Redesigning a nanobody against fluoroacetyl-CoA thioesterase

The target is fluoroacetyl-CoA thioesterase from Acidobacteriota: MSLAPGLTLTLEAPAAPRESAAAVASGALEVFSTPSLVARFEAACLQVVQPHLPGGSTTVGIEVAVKHLKATSIGQPVRCTATVTAVAGRRITFAGELWDAEGRIGEGTHTRMVVDAAAFLARLSR

The starting binder is a nanobody of 113 residues: DVQLVESGGGLVQPGGSLRLSCAASESDLWFWAMAWYRQGPGEQRELVAVIVVDGRANYADSVKGRFTISRDNAKNMVYLLMSNLRPEDTAVYYCNRLLGTPWGQGTQVTVSS

Predicted complex (target, then binder):
Amino acid sequence: MSLAPGLTLTLEAPAAPRESAAAVASGALEVFSTPSLVARFEAACLQVVQPHLPGGSTTVGIEVAVKHLKATSIGQPVRCTATVTAVAGRRITFAGELWDAEGRIGEGTHTRMVVDAAAFLARLSR
Amino acid sequence: DVQLVESGGGLVQPGGSLRLSCAASESDLWFWAMAWYRQGPGEQRELVAVIVVDGRANYADSVKGRFTISRDNAKNMVYLLMSNLRPEDTAVYYCNRLLGTPWGQGTQVTVSS
């Protein structure tokens, strides 16, 4: 299967204590945090395309927008499905949906750029 | 924190096979894309193979068709089956999350007649 719109991947795992708002310092409560929702979405987007890239290539995130619609207790399963919505050169766009055991908890869009990993890092170092 | 321990390296003749293993100390591998890297003498570390959470994999051109990466999330294990080995495959092999740090000690693979 090639890199094209419609490519999809689902990542599911229980909300971990390290992912709580208290743990990541984004809030006071021991609930699944918005930064962790973003991290799950980005991880799914990274992984859905990675096997379809040339050797030595990966993607870097350049934009993410999410809505965190409902709170989720630590320990509940959290499921994230990422789908490629467009491929334009090195730019890839994604849509995401997230769910817990009770229903839909989030949604979002994300953009990543394909880069050669060694070349990308070398440009940062000078 | 997750510690990754590589094993299964050794001395092998050209054309031979080895199976490398990577054991994680915690059960978080289901979350990460995992990879094998290698570093030959005087060379930079290079990505050899990557496997994502649902089992899809990709390989460097130099090993495609000869190496197979796999994962067992229940056992927190990642494997690299290496077949038809060549002297150019001689390197220290490392397992990590894709682009992860820090690196373990690795496992030495030496292919010589």

The site includes a target helix carrying R40, A43, Q47, Q50 and P51, plus the loop and strand that follow it through T58. Nearby are the strand around L11 and A13 and helical residues such as R18, A117 and L121. Both chains are numbered sequentially, with no antibody numbering scheme.

All structures and binding outcomes here are computed, and none has been measured. Each mutant is compared with the baseline, the best design up to that point.

The first mutant combines F31A in the binder's CDR1 loop with N58L in CDR2. Next to the baseline, it is predicted to bind far worse. F31 had rested against the target's L11, R40 and A43, while N58 had hydrogen-bonded to the target backbone at P51 and L53. Alanine has no ring and leucine has no amide, but the mutant cannot be placed reliably, and either change could be responsible.

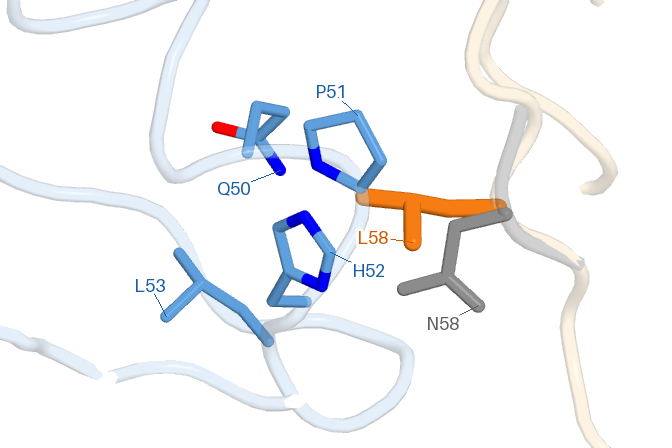
N58L laid onto the earlier pose near target Q50 to L53, with the old side chain gray, the new one orange and target residues blue. Only one of the repeated predictions is pictured each time, with dashes for its possible hydrogen bonds; the discussion ignores those that don't recur across predictions.

In the N58Y mutant, the predicted bond with the target is far weaker than in the baseline. No dependable pose emerges. Asparagine's small amide probably fits the backbone at the end of the target helix in a way that a bulky ring cannot.

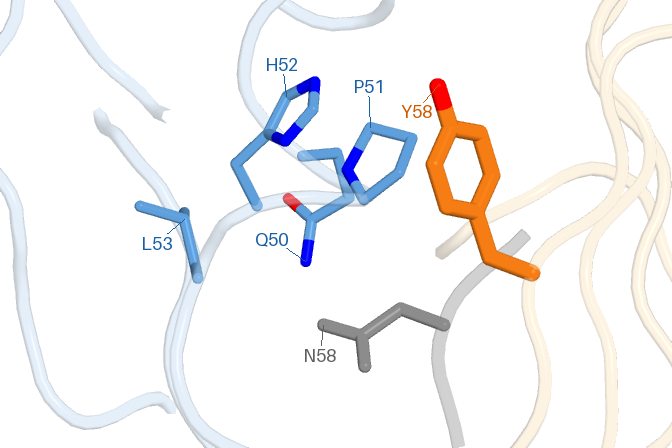
N58Y beside target Q50, P51, H52 and L53.

With V52T in CDR2, modelled engagement of the target wanes. Valine had sat against target Q47 and P51, and the mutant's placement is uncertain. Threonine is nearly the same shape but swaps a methyl for a hydroxyl, which suggests that this spot prefers a nonpolar surface.

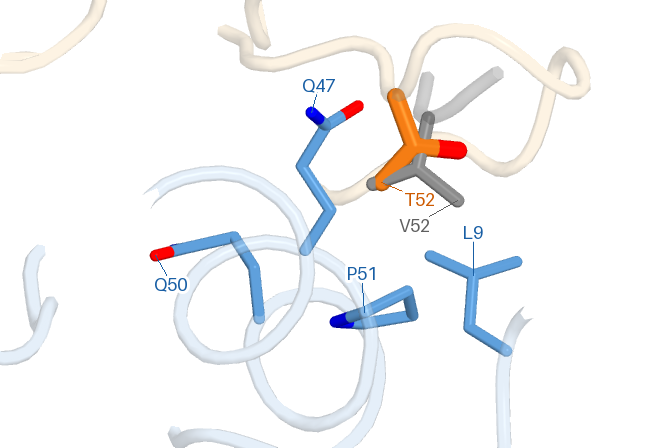
V52T with target L9, Q47, Q50 and P51.

The pairing of F31N in CDR1 and R56P in CDR2 is predicted to reduce affinity sharply. It removes the aromatic ring along with an arginine that had touched target P51 and hydrogen-bonded to the backbone of T8. Proline may also strain the loop, but there is no trustworthy pose and the two effects cannot be separated.

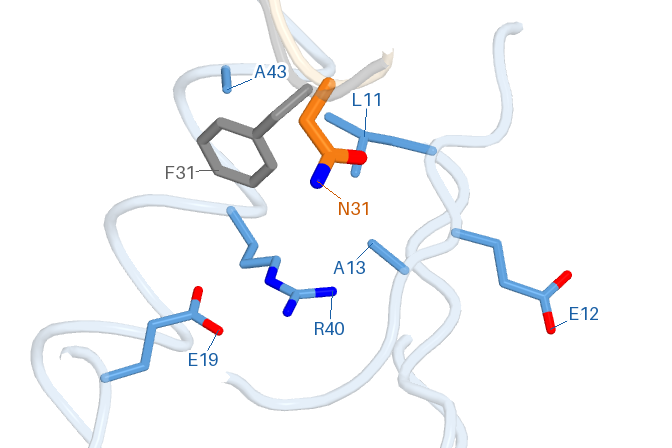
F31N laid onto the earlier pose, near target L11, A13, R40 and A43.

Next to the baseline, the CDR2 mutant V50T is predicted to bind better. Threonine lies against target Q50 as valine did, and its hydroxyl may better suit that polar neighbor. Elsewhere, the binder's framework residue L47 gains contact with target G56 and A117, and binder V52 reaches Q50, while contacts with target T8, L9 and L11 drop away. V50T joins the baseline.

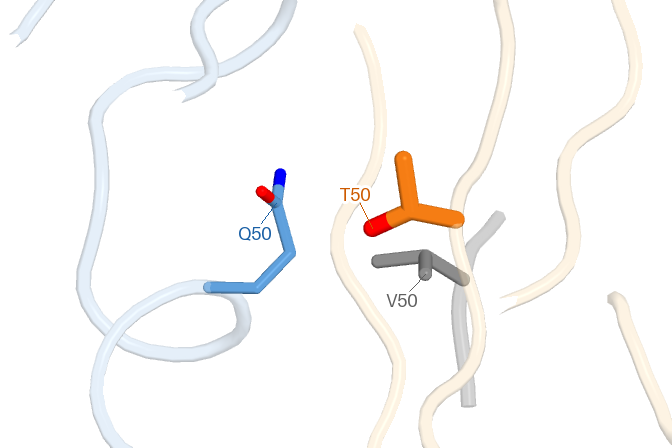
V50T next to target Q50.

In the V52I mutant, the computed bond is stronger than in the baseline. Isoleucine meets the same target residues as valine, Q47, Q50 and P51, and its extra carbon plausibly fills the space more snugly. Binder F31 loses touch with target A43, as does binder L99 with target L121, but the change is kept.

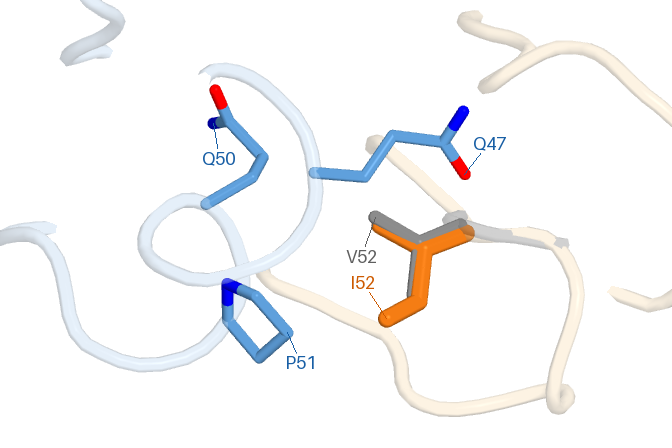
V52I among target Q47, Q50 and P51.

With I52P, predicted engagement falls steeply, and no clear binding pose remains. Proline offers less side chain to lay against the target helix and constrains the backbone, so both packing and the shape of CDR2 may suffer. Isoleucine stays.

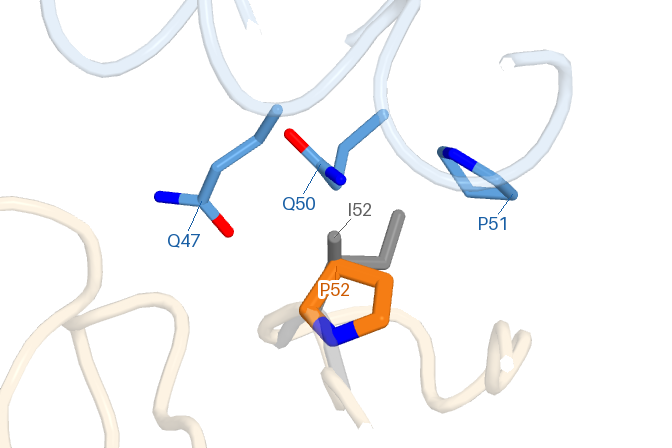
I52P laid onto the earlier pose, with target Q47, Q50 and P51.

F31Y is predicted to enhance affinity. Tyrosine preserves the contacts with target L11, A13 and R40, as well as the hydrogen bond from its own backbone to Q47. It also reaches A43 and hydrogen-bonds to the backbone of R40. A somewhat larger aromatic side chain seems to cover this patch more fully, and Y31 is carried forward.

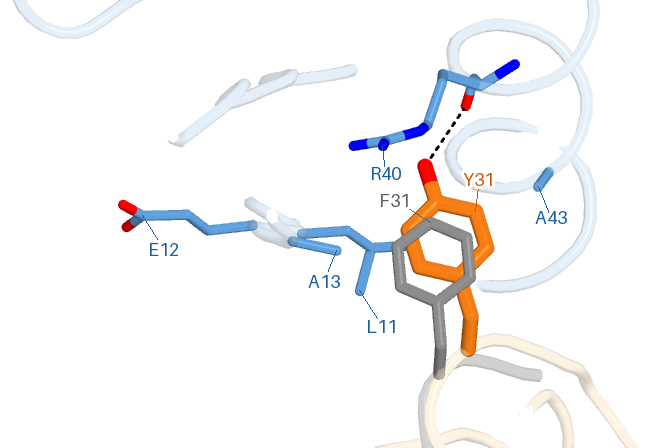
F31Y with target L11, E12, A13, R40 and A43.

Next to the baseline, a mutant with A57W in CDR2 and L99Y in CDR3 is expected to bind about equally well. Position 57 only grazes target P51 with either residue. L99 had touched target T58 and L121, whereas tyrosine lies along G56, S57, T58 and A117 and hydrogen-bonds to the backbone of G56 and S57. The binder also shifts, gaining contacts such as its W30 with target R40 and losing others such as its A33 with target Q47. Gains and losses may cancel, and neither change is kept.

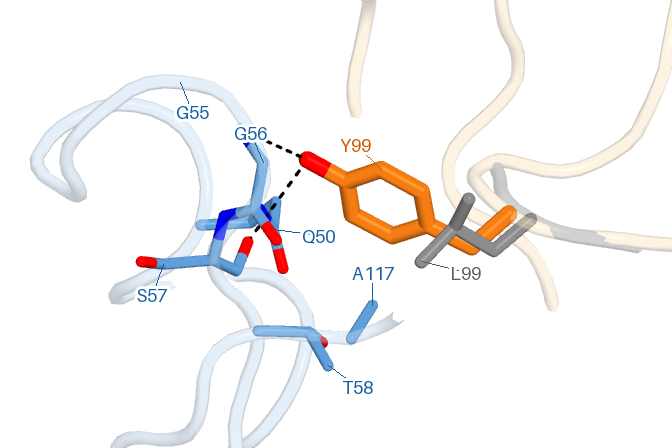
L99Y near target G56, S57, T58 and A117, with the old binder laid onto the new pose.

With L29F in CDR1 and L98I in CDR3, the modelled bond is stronger than in the baseline. Position 29 has no consistent target contact before or after. Isoleucine at 98 holds on to target Q50 and T58 but gives up L46, and binder W32 now meets target A43. These contacts do not reveal which change helps, and both enter the baseline.

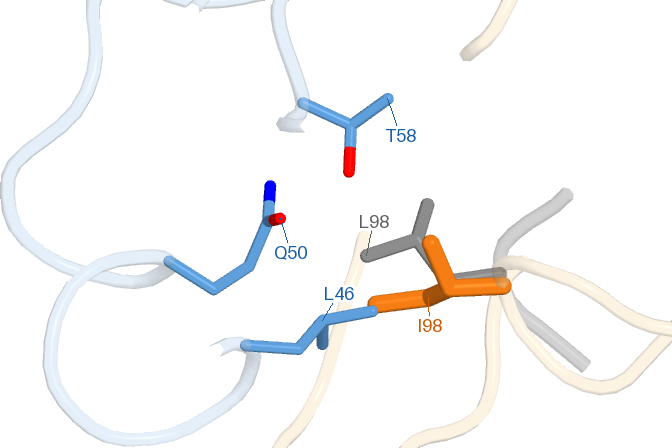
L98I with target L46, Q50 and T58.

With Y31W, predicted engagement holds about steady. Tryptophan retains target R40 and A43 and the backbone link to Q47, but loses L11, A13 and the hydrogen bond to R40. Binder W32 also leaves A43. The broader ring may compensate, which would make tyrosine's hydrogen bond dispensable. The baseline keeps Y31.

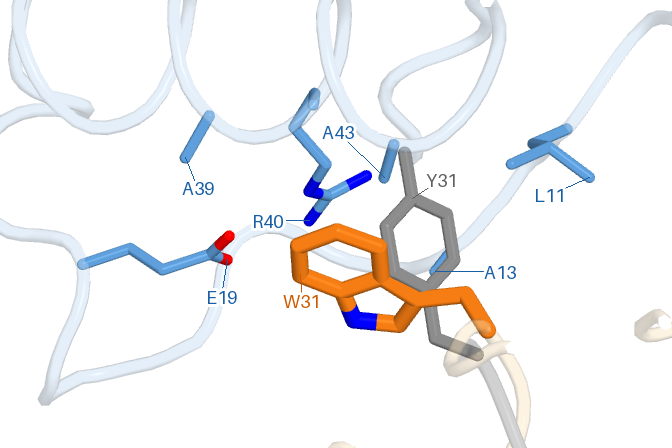
Y31W near target L11, A13, R40 and A43.

W30M in CDR1 is computed to be roughly neutral for affinity. Tryptophan had leaned on target A13 and P14, while methionine finds no lasting partner. That packing apparently contributes little, and the change is not adopted.

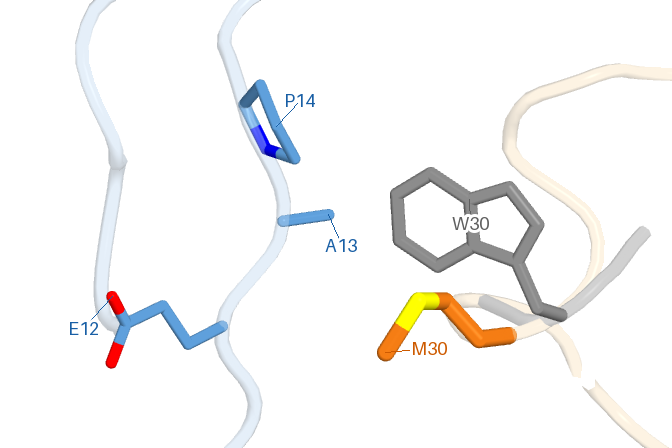
W30M beside target E12, A13 and P14.

Next to the baseline, the CDR1 mutant W32N is predicted to bind better. Tryptophan had touched target A43, whereas asparagine merely brushes Q47, and the salt bridge between binder D28 and target R18 disappears. The contacts do not explain the gain. N32 becomes part of the baseline.

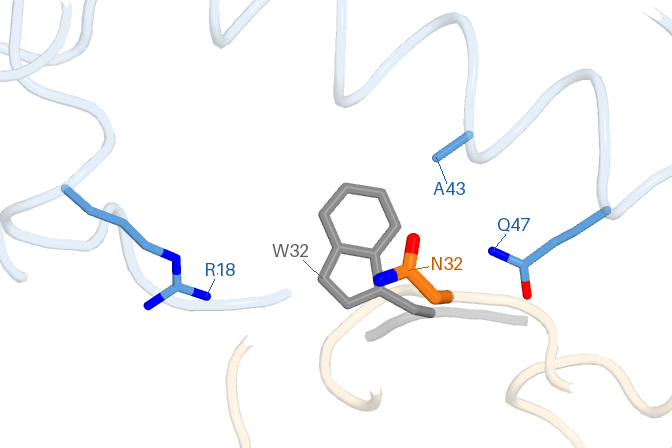
W32N with target R18, A43 and Q47.

In the I52H mutant, the predicted bond is far weaker than in the baseline. The binder has no convincing pose. Histidine's flat, polar ring is probably a poor match for the space that isoleucine fills among target Q47, Q50 and P51, consistent with the earlier result for threonine.

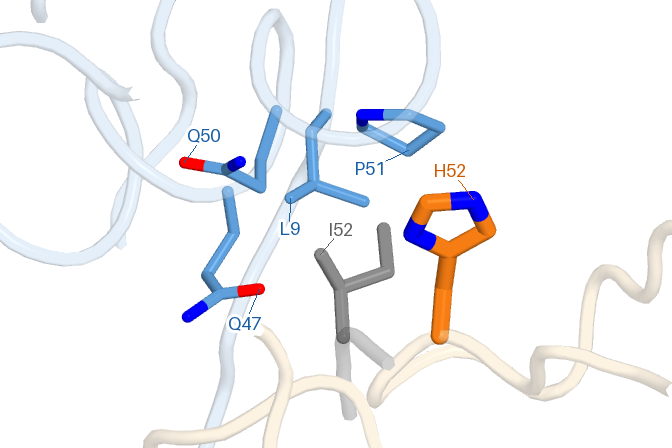
I52H with target L9, Q47, Q50 and P51.

With W30T, computed engagement is essentially unchanged. In this baseline, W30 spreads across target A13, R18, E19 and R40, while threonine hardly reaches A13. As with methionine, a broad contact seems to matter less than its size would suggest. W30 remains.

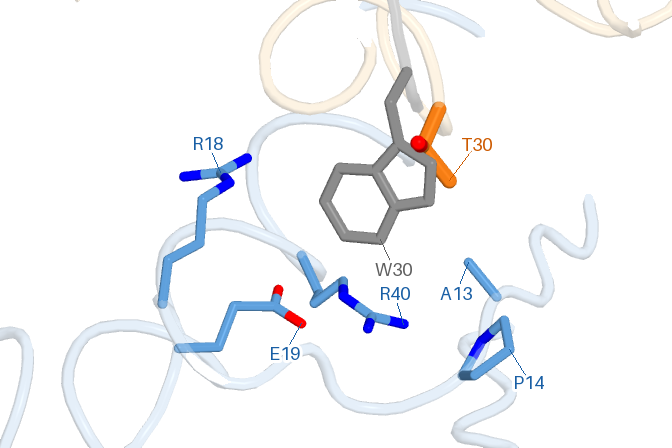
W30T near target A13, P14, R18, E19 and R40.

T50D is predicted to leave affinity about the same. In the current baseline, threonine both touches target Q50 and hydrogen-bonds to it, and aspartate does likewise, which may explain the tie. Binder N58 trades its hydrogen bond to the backbone of target P51 for one to that of Q50, and binder L99 picks up target A117. T50 is retained.

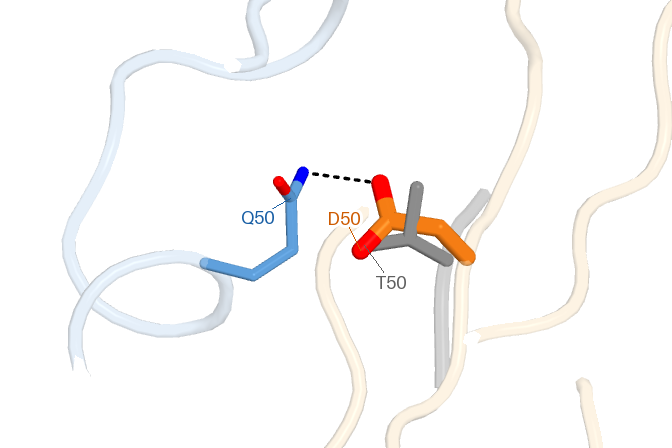
T50D next to target Q50.

The best design overall carries L29F, F31Y, W32N, V50T, V52I and L98I. Its interface is modelled with confidence, and it is predicted to bind far better than the starting nanobody.

Its sequence is: DVQLVESGGGLVQPGGSLRLSCAASESDFWYNAMAWYRQGPGEQRELVATIIVDGRANYADSVKGRFTISRDNAKNMVYLLMSNLRPEDTAVYYCNRILGTPWGQGTQVTVSS

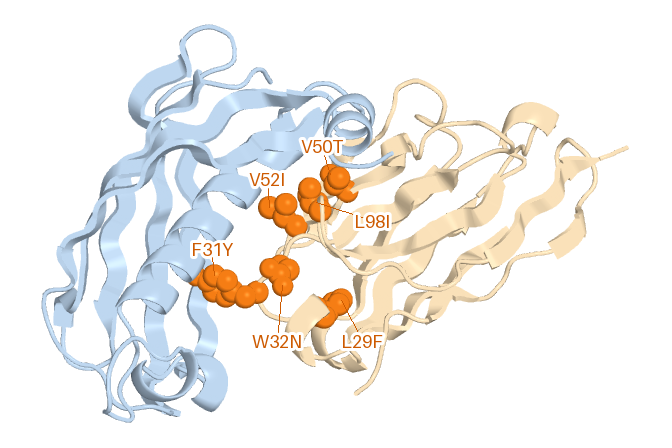
The final complex, with the target pale blue, the binder pale orange and side chains that differ from the start as orange spheres.

The predictions favor a binder whose CDR2 fits closely around target Q47, Q50 and P51. That means a branched, nonpolar side chain at binder position 52, with isoleucine ahead of valine. It also means a small polar partner for Q50 at position 50, either threonine or aspartate, and asparagine at 58 to hydrogen-bond with the target backbone.

In CDR1, they favor tyrosine or tryptophan at 31 against target R40 and A43, and asparagine over tryptophan at 32, while position 30 tolerates smaller side chains. The binder's nonpolar I98 and L99 cover target T58, though I98 is supported only together with F29. Framework residues Y37 and L47 extend the interface to target L121 and A117, but their importance is untested.

The changes the predictions argue against are threonine, histidine or proline at 52 and tyrosine at 58. Removing the ring at 31 also looks risky, although that evidence comes only from mutants that also carry N58L or R56P.